# Minibinder contacts on the lipoprotein MlaA

The target was MlaA, a putative phospholipid-binding lipoprotein from Betaproteobacteria. Its largely helical site combined a hydrophobic patch (Leu196, Val200, Phe210) with basic residues (Lys124, Lys126, Lys189, Lys218) and a loop around Leu231. All structures and binding outcomes here were computed rather than measured.

Target sequence: MMLHWRLLCTVVAFLLLQGCASLRGPDPSDPLEPVNRKVTAFNDLADDLVLRPVAVIYGEVLPTFVRKGISNFFSNQSDVMSFFNSLAQLKLEAASRNAMRVAINTTVGLGGVIDWATELRIDKHKEDFGQTMAFWGVSSGPYVVLPFFGPSTVRDSVGLWVDTKTDVNQQVSDIGARNTLTVLRLTDKRERYLSLSDAVKQASLDPYTFTRDAYLQKRLNDIYDGNPPMLDDFDDPEQPAPMLAPNRPSASPAVPAKSAAPEAKP

Starting binder, with three helices and 79 residues: KEEEEFESEYNQELLKVLLEMIKEYNKNGGKLSKKEFQKVFEKAKKDFYSRLRRRRGDFGRSYTKGDLDDDLDDFLAFF

Each step applied swaps to the incumbent, the best binder so far.

## The Lys218 region and the binder's C-terminus

The first step was M21I/F41R/D73R. Binder Met21 had packed on target Phe210, Phe41 on target Gln217, Lys218 and Asn221, and Asp73 had formed salt bridges with target Lys126 and Lys218. The predicted effect on affinity was detrimental. Ile21 kept its contact, but Arg73 traded both bridges for one to target Asp128. Arg41 and Arg73 lay near target Lys218 and Arg219, respectively, suggesting repulsion.

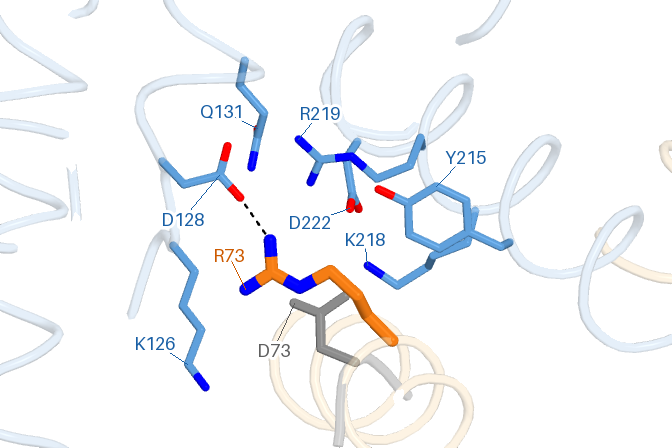
D73R near target Lys126, Asp128, Lys218 and Arg219, with the old side chain gray, the new one orange and target residues blue. In every panel, a dashed line is a polar contact in that particular model; a bond that most other predictions lack is treated as absent in the text.

F41R/L76F/F79L repeated one swap and altered binder Leu76, which had touched target Thr211, Ala214 and Tyr215, and Phe79, which had touched target Val200, Lys201, Pro207, Phe210 and Thr211. The computed effect on binding was unfavorable. Arg41 only grazed the target, Phe76 lost target Tyr215, and Leu79 lacked the backbone hydrogen bond to target Lys201. Any of these losses could have contributed.

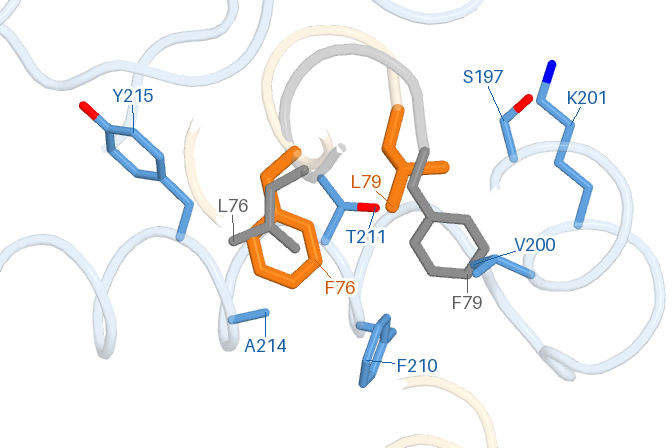
F79L and L76F beside target Val200, Lys201, Phe210, Ala214 and Tyr215.

M21H/F78G/F79Y replaced binder Met21 and Phe79 along with Phe78, which had nestled among target Leu51, Leu186, Lys189 and Arg190. Predicted binding was greatly weakened. The variant could not be placed reliably, perhaps because glycine removed a large anchor while the other swaps brought polar groups to hydrophobic surfaces.

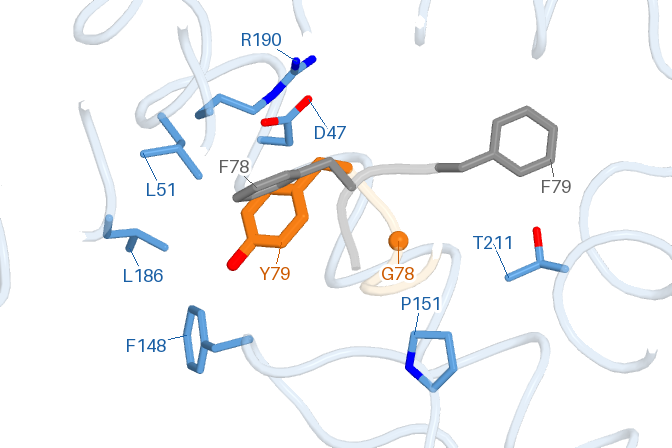
F79Y and F78G, laid onto the earlier design's pose, near target Leu51, Leu186, Arg190 and Thr211.

## The binder's loops and second helix

K1R/S33V changed binder loop residues that had no stable contact with the target. Relative to the incumbent, the variant was expected to bind worse. Neither new residue engaged the target, and although binder Asn26 lost its hydrogen bond to target Leu205, the contacts offered no clear explanation.

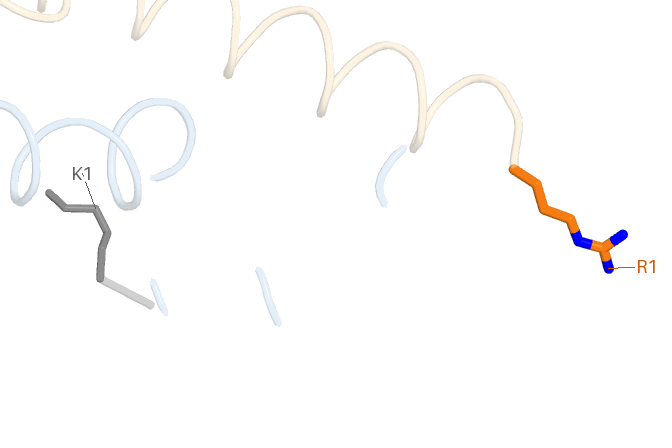
K1R, with the old binder laid onto the new pose and no target residue close enough to draw.

F41Y/K45N altered binder Phe41 and its neighbor Lys45, which had hydrogen-bonded to target Asn221. Essentially no effect on affinity was expected, and the incumbent stayed. Tyr41 packed only on target Asn221 and Asn45 made no lasting contact, so the lysine's bond appeared dispensable in this setting.

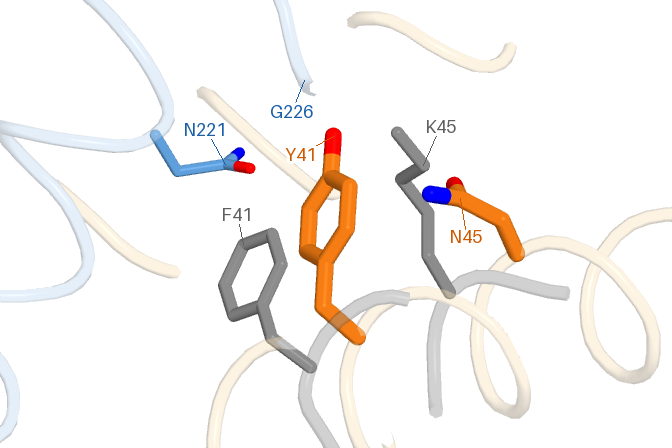
F41Y and K45N near target Asn221 and Gly226, with the old binder laid onto the new pose.

In K35I/F37N, binder Lys35 had rested on target Leu231, and Phe37 had spanned target Phe210, Asp213, Ala214 and Gln217. The modelled effect on binding was strongly unfavorable. No dependable pose emerged. A small amide probably could not replace the ring's broad packing, although that swap was not tested alone.

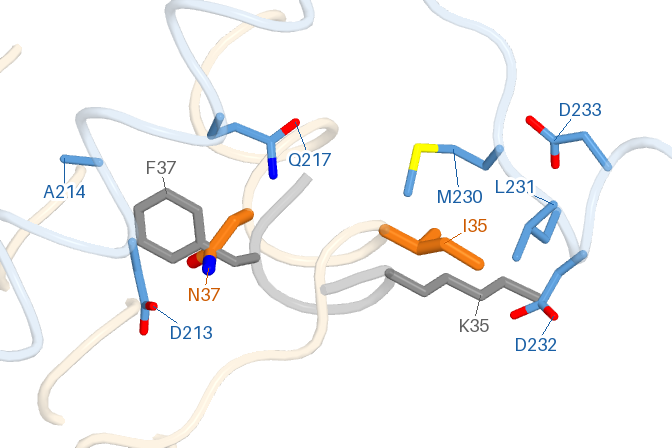
F37N and K35I near target Asp213, Ala214, Gln217 and Leu231.

## Around Val200 and Ala203

R61E/F79L paired the leucine swap at the binder's terminal phenylalanine with a charge reversal at Arg61, which had brushed target Thr118, Glu119 and Arg121. Predicted binding improved, and the variant became the incumbent. Leu79 packed on target Val200, Lys201, Phe210 and Thr211, this time keeping the backbone bond to Lys201, while Glu61 made no persistent contact. Leucine was therefore acceptable here, suggesting that its earlier partners, F41R/L76F, had been the liability.

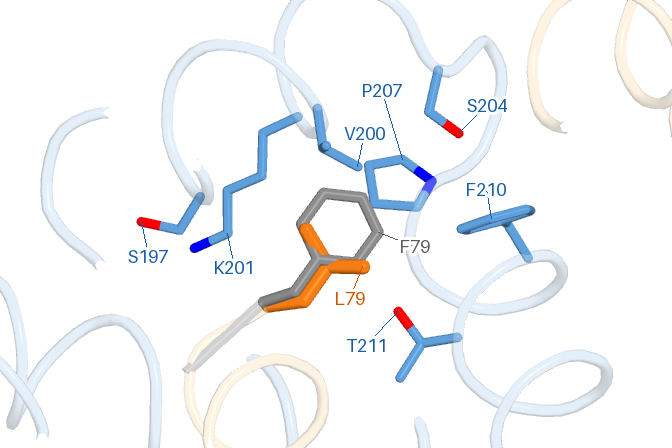
F79L among target Val200, Lys201, Pro207, Phe210 and Thr211.

I22V/F41W/D70E followed. Binder Ile22 had touched target Val200, Ala203, Ser204 and Phe210, Phe41 still lay on target Gln217, Lys218 and Asn221, and Asp70 had bridged to target Lys124 and Lys126. The variant was predicted to bind better than the incumbent and replaced it. Val22 gave up target Val200, which binder Leu19 now touched, and Glu70 kept only the Lys124 bridge. Trp41 covered target Ala214, Gln217 and Lys218; its broad ring was a plausible, though unisolated, source of the gain.

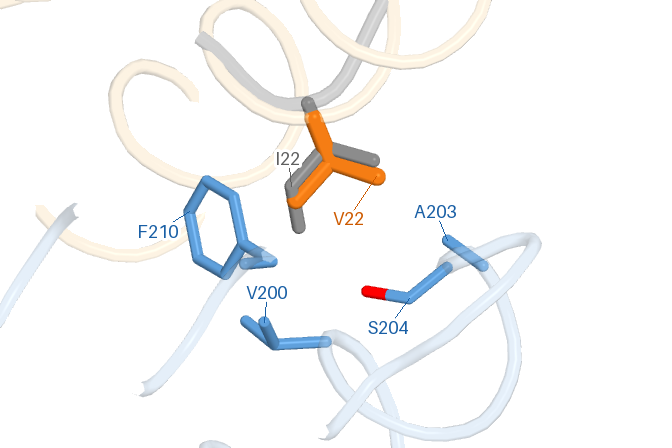
I22V beside target Val200, Ala203, Ser204 and Phe210.

E4Y/N26W/W41T replaced that tryptophan, the barely engaged binder Glu4, and Asn26, which had hydrogen-bonded to the target backbone at Ala203 and Leu205. The expected effect on affinity was severely detrimental. Tyr4 packed on target Thr64 and Trp26 on target Ser204 and Leu205, but the backbone bonds vanished and Thr41 lost steady contact. The new packing apparently could not repay those losses.

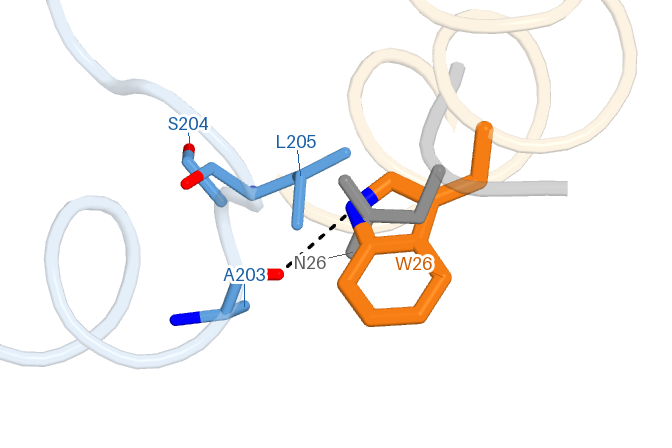
N26W beside target Ala203, Ser204 and Leu205.

## The Leu231 loop and the periphery

L15I/K35R/F37I changed binder Leu15, which had lain on target Leu196, and revisited Lys35 on target Leu231 and Phe37 on the target's Phe210 helix. The computed effect on binding was unfavorable. Ile15 held its contact and Arg35 gained a salt bridge to target Asp232, but Ile37 no longer reached target Phe210 or Ala214. As with asparagine, the missing ring was a likely cost.

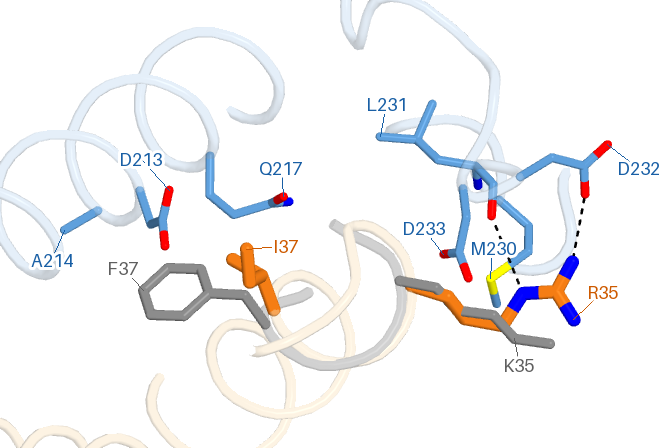
F37I and K35R near target Ala214, Gln217, Leu231 and Asp232.

Q38K/E70Y replaced binder Gln38, which had hydrogen-bonded to the target backbone at Pro229 and Leu231, and Glu70, the partner of target Lys124. Predicted binding weakened. Lys38 retained only packing on target Gln217, and Tyr70 exchanged the salt bridge for packing and a hydrogen bond to target Ser82. Binder Lys45 also lost its hydrogen bonds. The original polar pairings seemed worth more than their replacements.

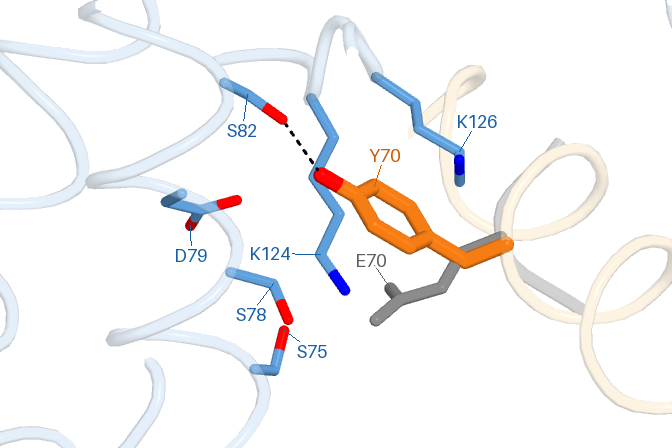
E70Y near target Ser78, Ser82, Lys124 and Lys126.

In E3P/N11M/L32M, binder Glu3 had sat near target Glu119, Asn11 had made no regular contact, and Leu32 had skimmed target Asp213. The variant was expected to bind better than the incumbent and was carried forward. Pro3 stayed clear of the target, Met11 grazed target Arg192 and Tyr193, and Met32 resembled the leucine. Relief of repulsion between the glutamates may have helped, but the contacts explained little.

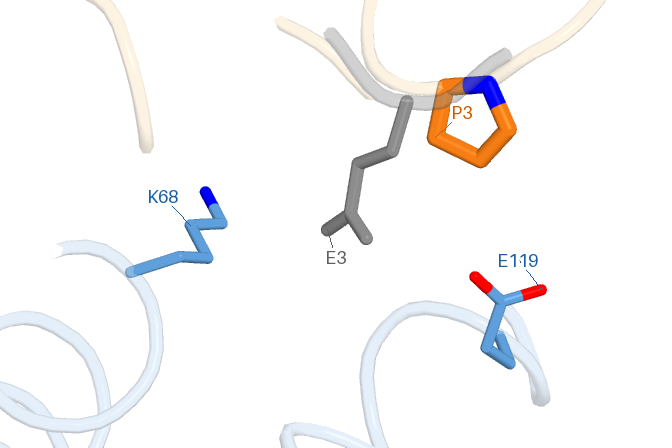
E3P near target Lys68 and Glu119.

## The Ser204 and Tyr215 surfaces

V22F/G29S/K34L changed binder Val22, seated on target Ala203, Ser204 and Phe210, along with Gly29 and Lys34, which had lightly touched target Leu205 and Leu231, respectively. The predicted effect on affinity was detrimental. Ser29 lost contact, Leu34 met target Asp213, and Phe22 reached target Val200. Binder Asn26, however, lost its hydrogen bonds to the target backbone, perhaps displaced by the bulky ring a turn away.

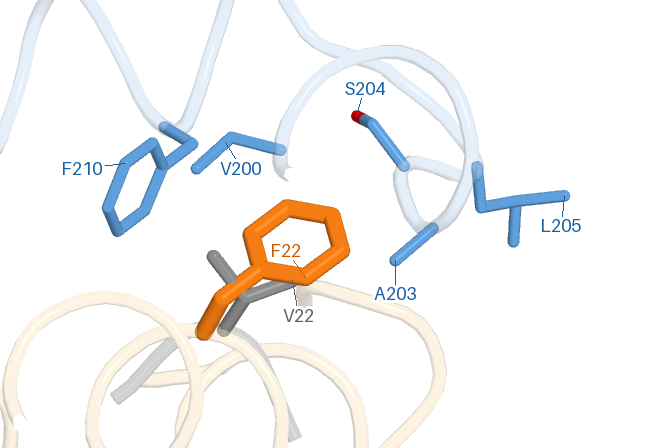
V22F beside target Val200, Ala203, Ser204, Leu205 and Phe210.

K45L/L76S/F78Q replaced binder Lys45, hydrogen-bonded to target Asn221 and Gly226, Leu76, packed on target Ala214, Tyr215 and Lys218, and Phe78, lodged between target Leu51 and Tyr193. The modelled effect on binding was unfavorable. Leu45 and Ser76 scarcely reached the target, and Gln78 kept only target Arg190 and Tyr193. Lost hydrophobic packing was the likely cause.

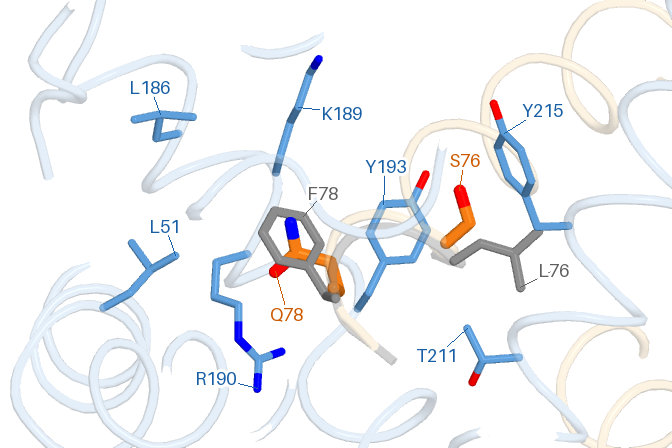
F78Q and L76S near target Leu51, Leu186, Arg190, Tyr193 and Tyr215.

## The interface as a whole

The best design carried E3P/N11M/I22V/L32M/F41W/R61E/D70E/F79L. It had a confidently modelled interface and was predicted to bind far better than the starting binder.

Final sequence: KEPEEFESEYMQELLKVLLEMVKEYNKNGGKMSKKEFQKVWEKAKKDFYSRLRRRRGDFGESYTKGDLDEDLDDFLAFL

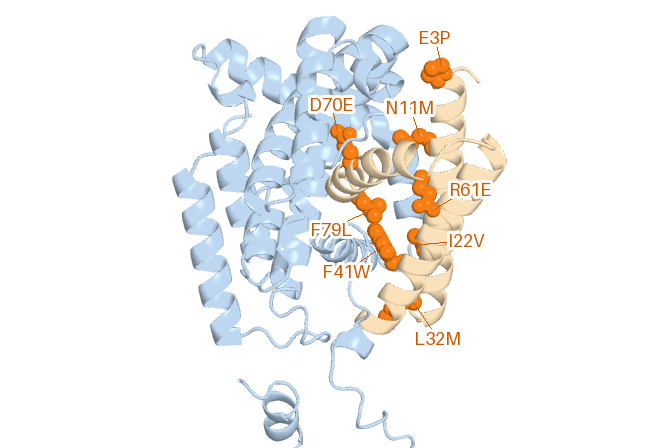
The final complex, with the target pale blue, the binder pale orange and side chains that differ from the start as orange spheres.

The predictions favored a hydrophobic core. Binder Leu14, Leu15, Leu18, Phe75 and Leu79 covered the patch at target Leu196 and Val200, with a compact side chain at binder position 22. Large aromatics suited binder positions 37 and 41, against the target helix from Phe210 to Lys218, and position 78, near target Leu51 and Leu186. Leucine suited binder position 76.

Around this core, they favored amides at binder positions 26 and 38 to bond with the target backbone, and acids at 70 and 73 facing target Lys124, Lys126 and Lys218. Binder Tyr25, Asp71 and Asp74 also made polar contacts but were never varied. Although every swap was tested in combination, the predictions argued against arginine near target Lys218, small or polar replacements for the hydrophobic anchors, and added bulk at the expense of backbone hydrogen bonds.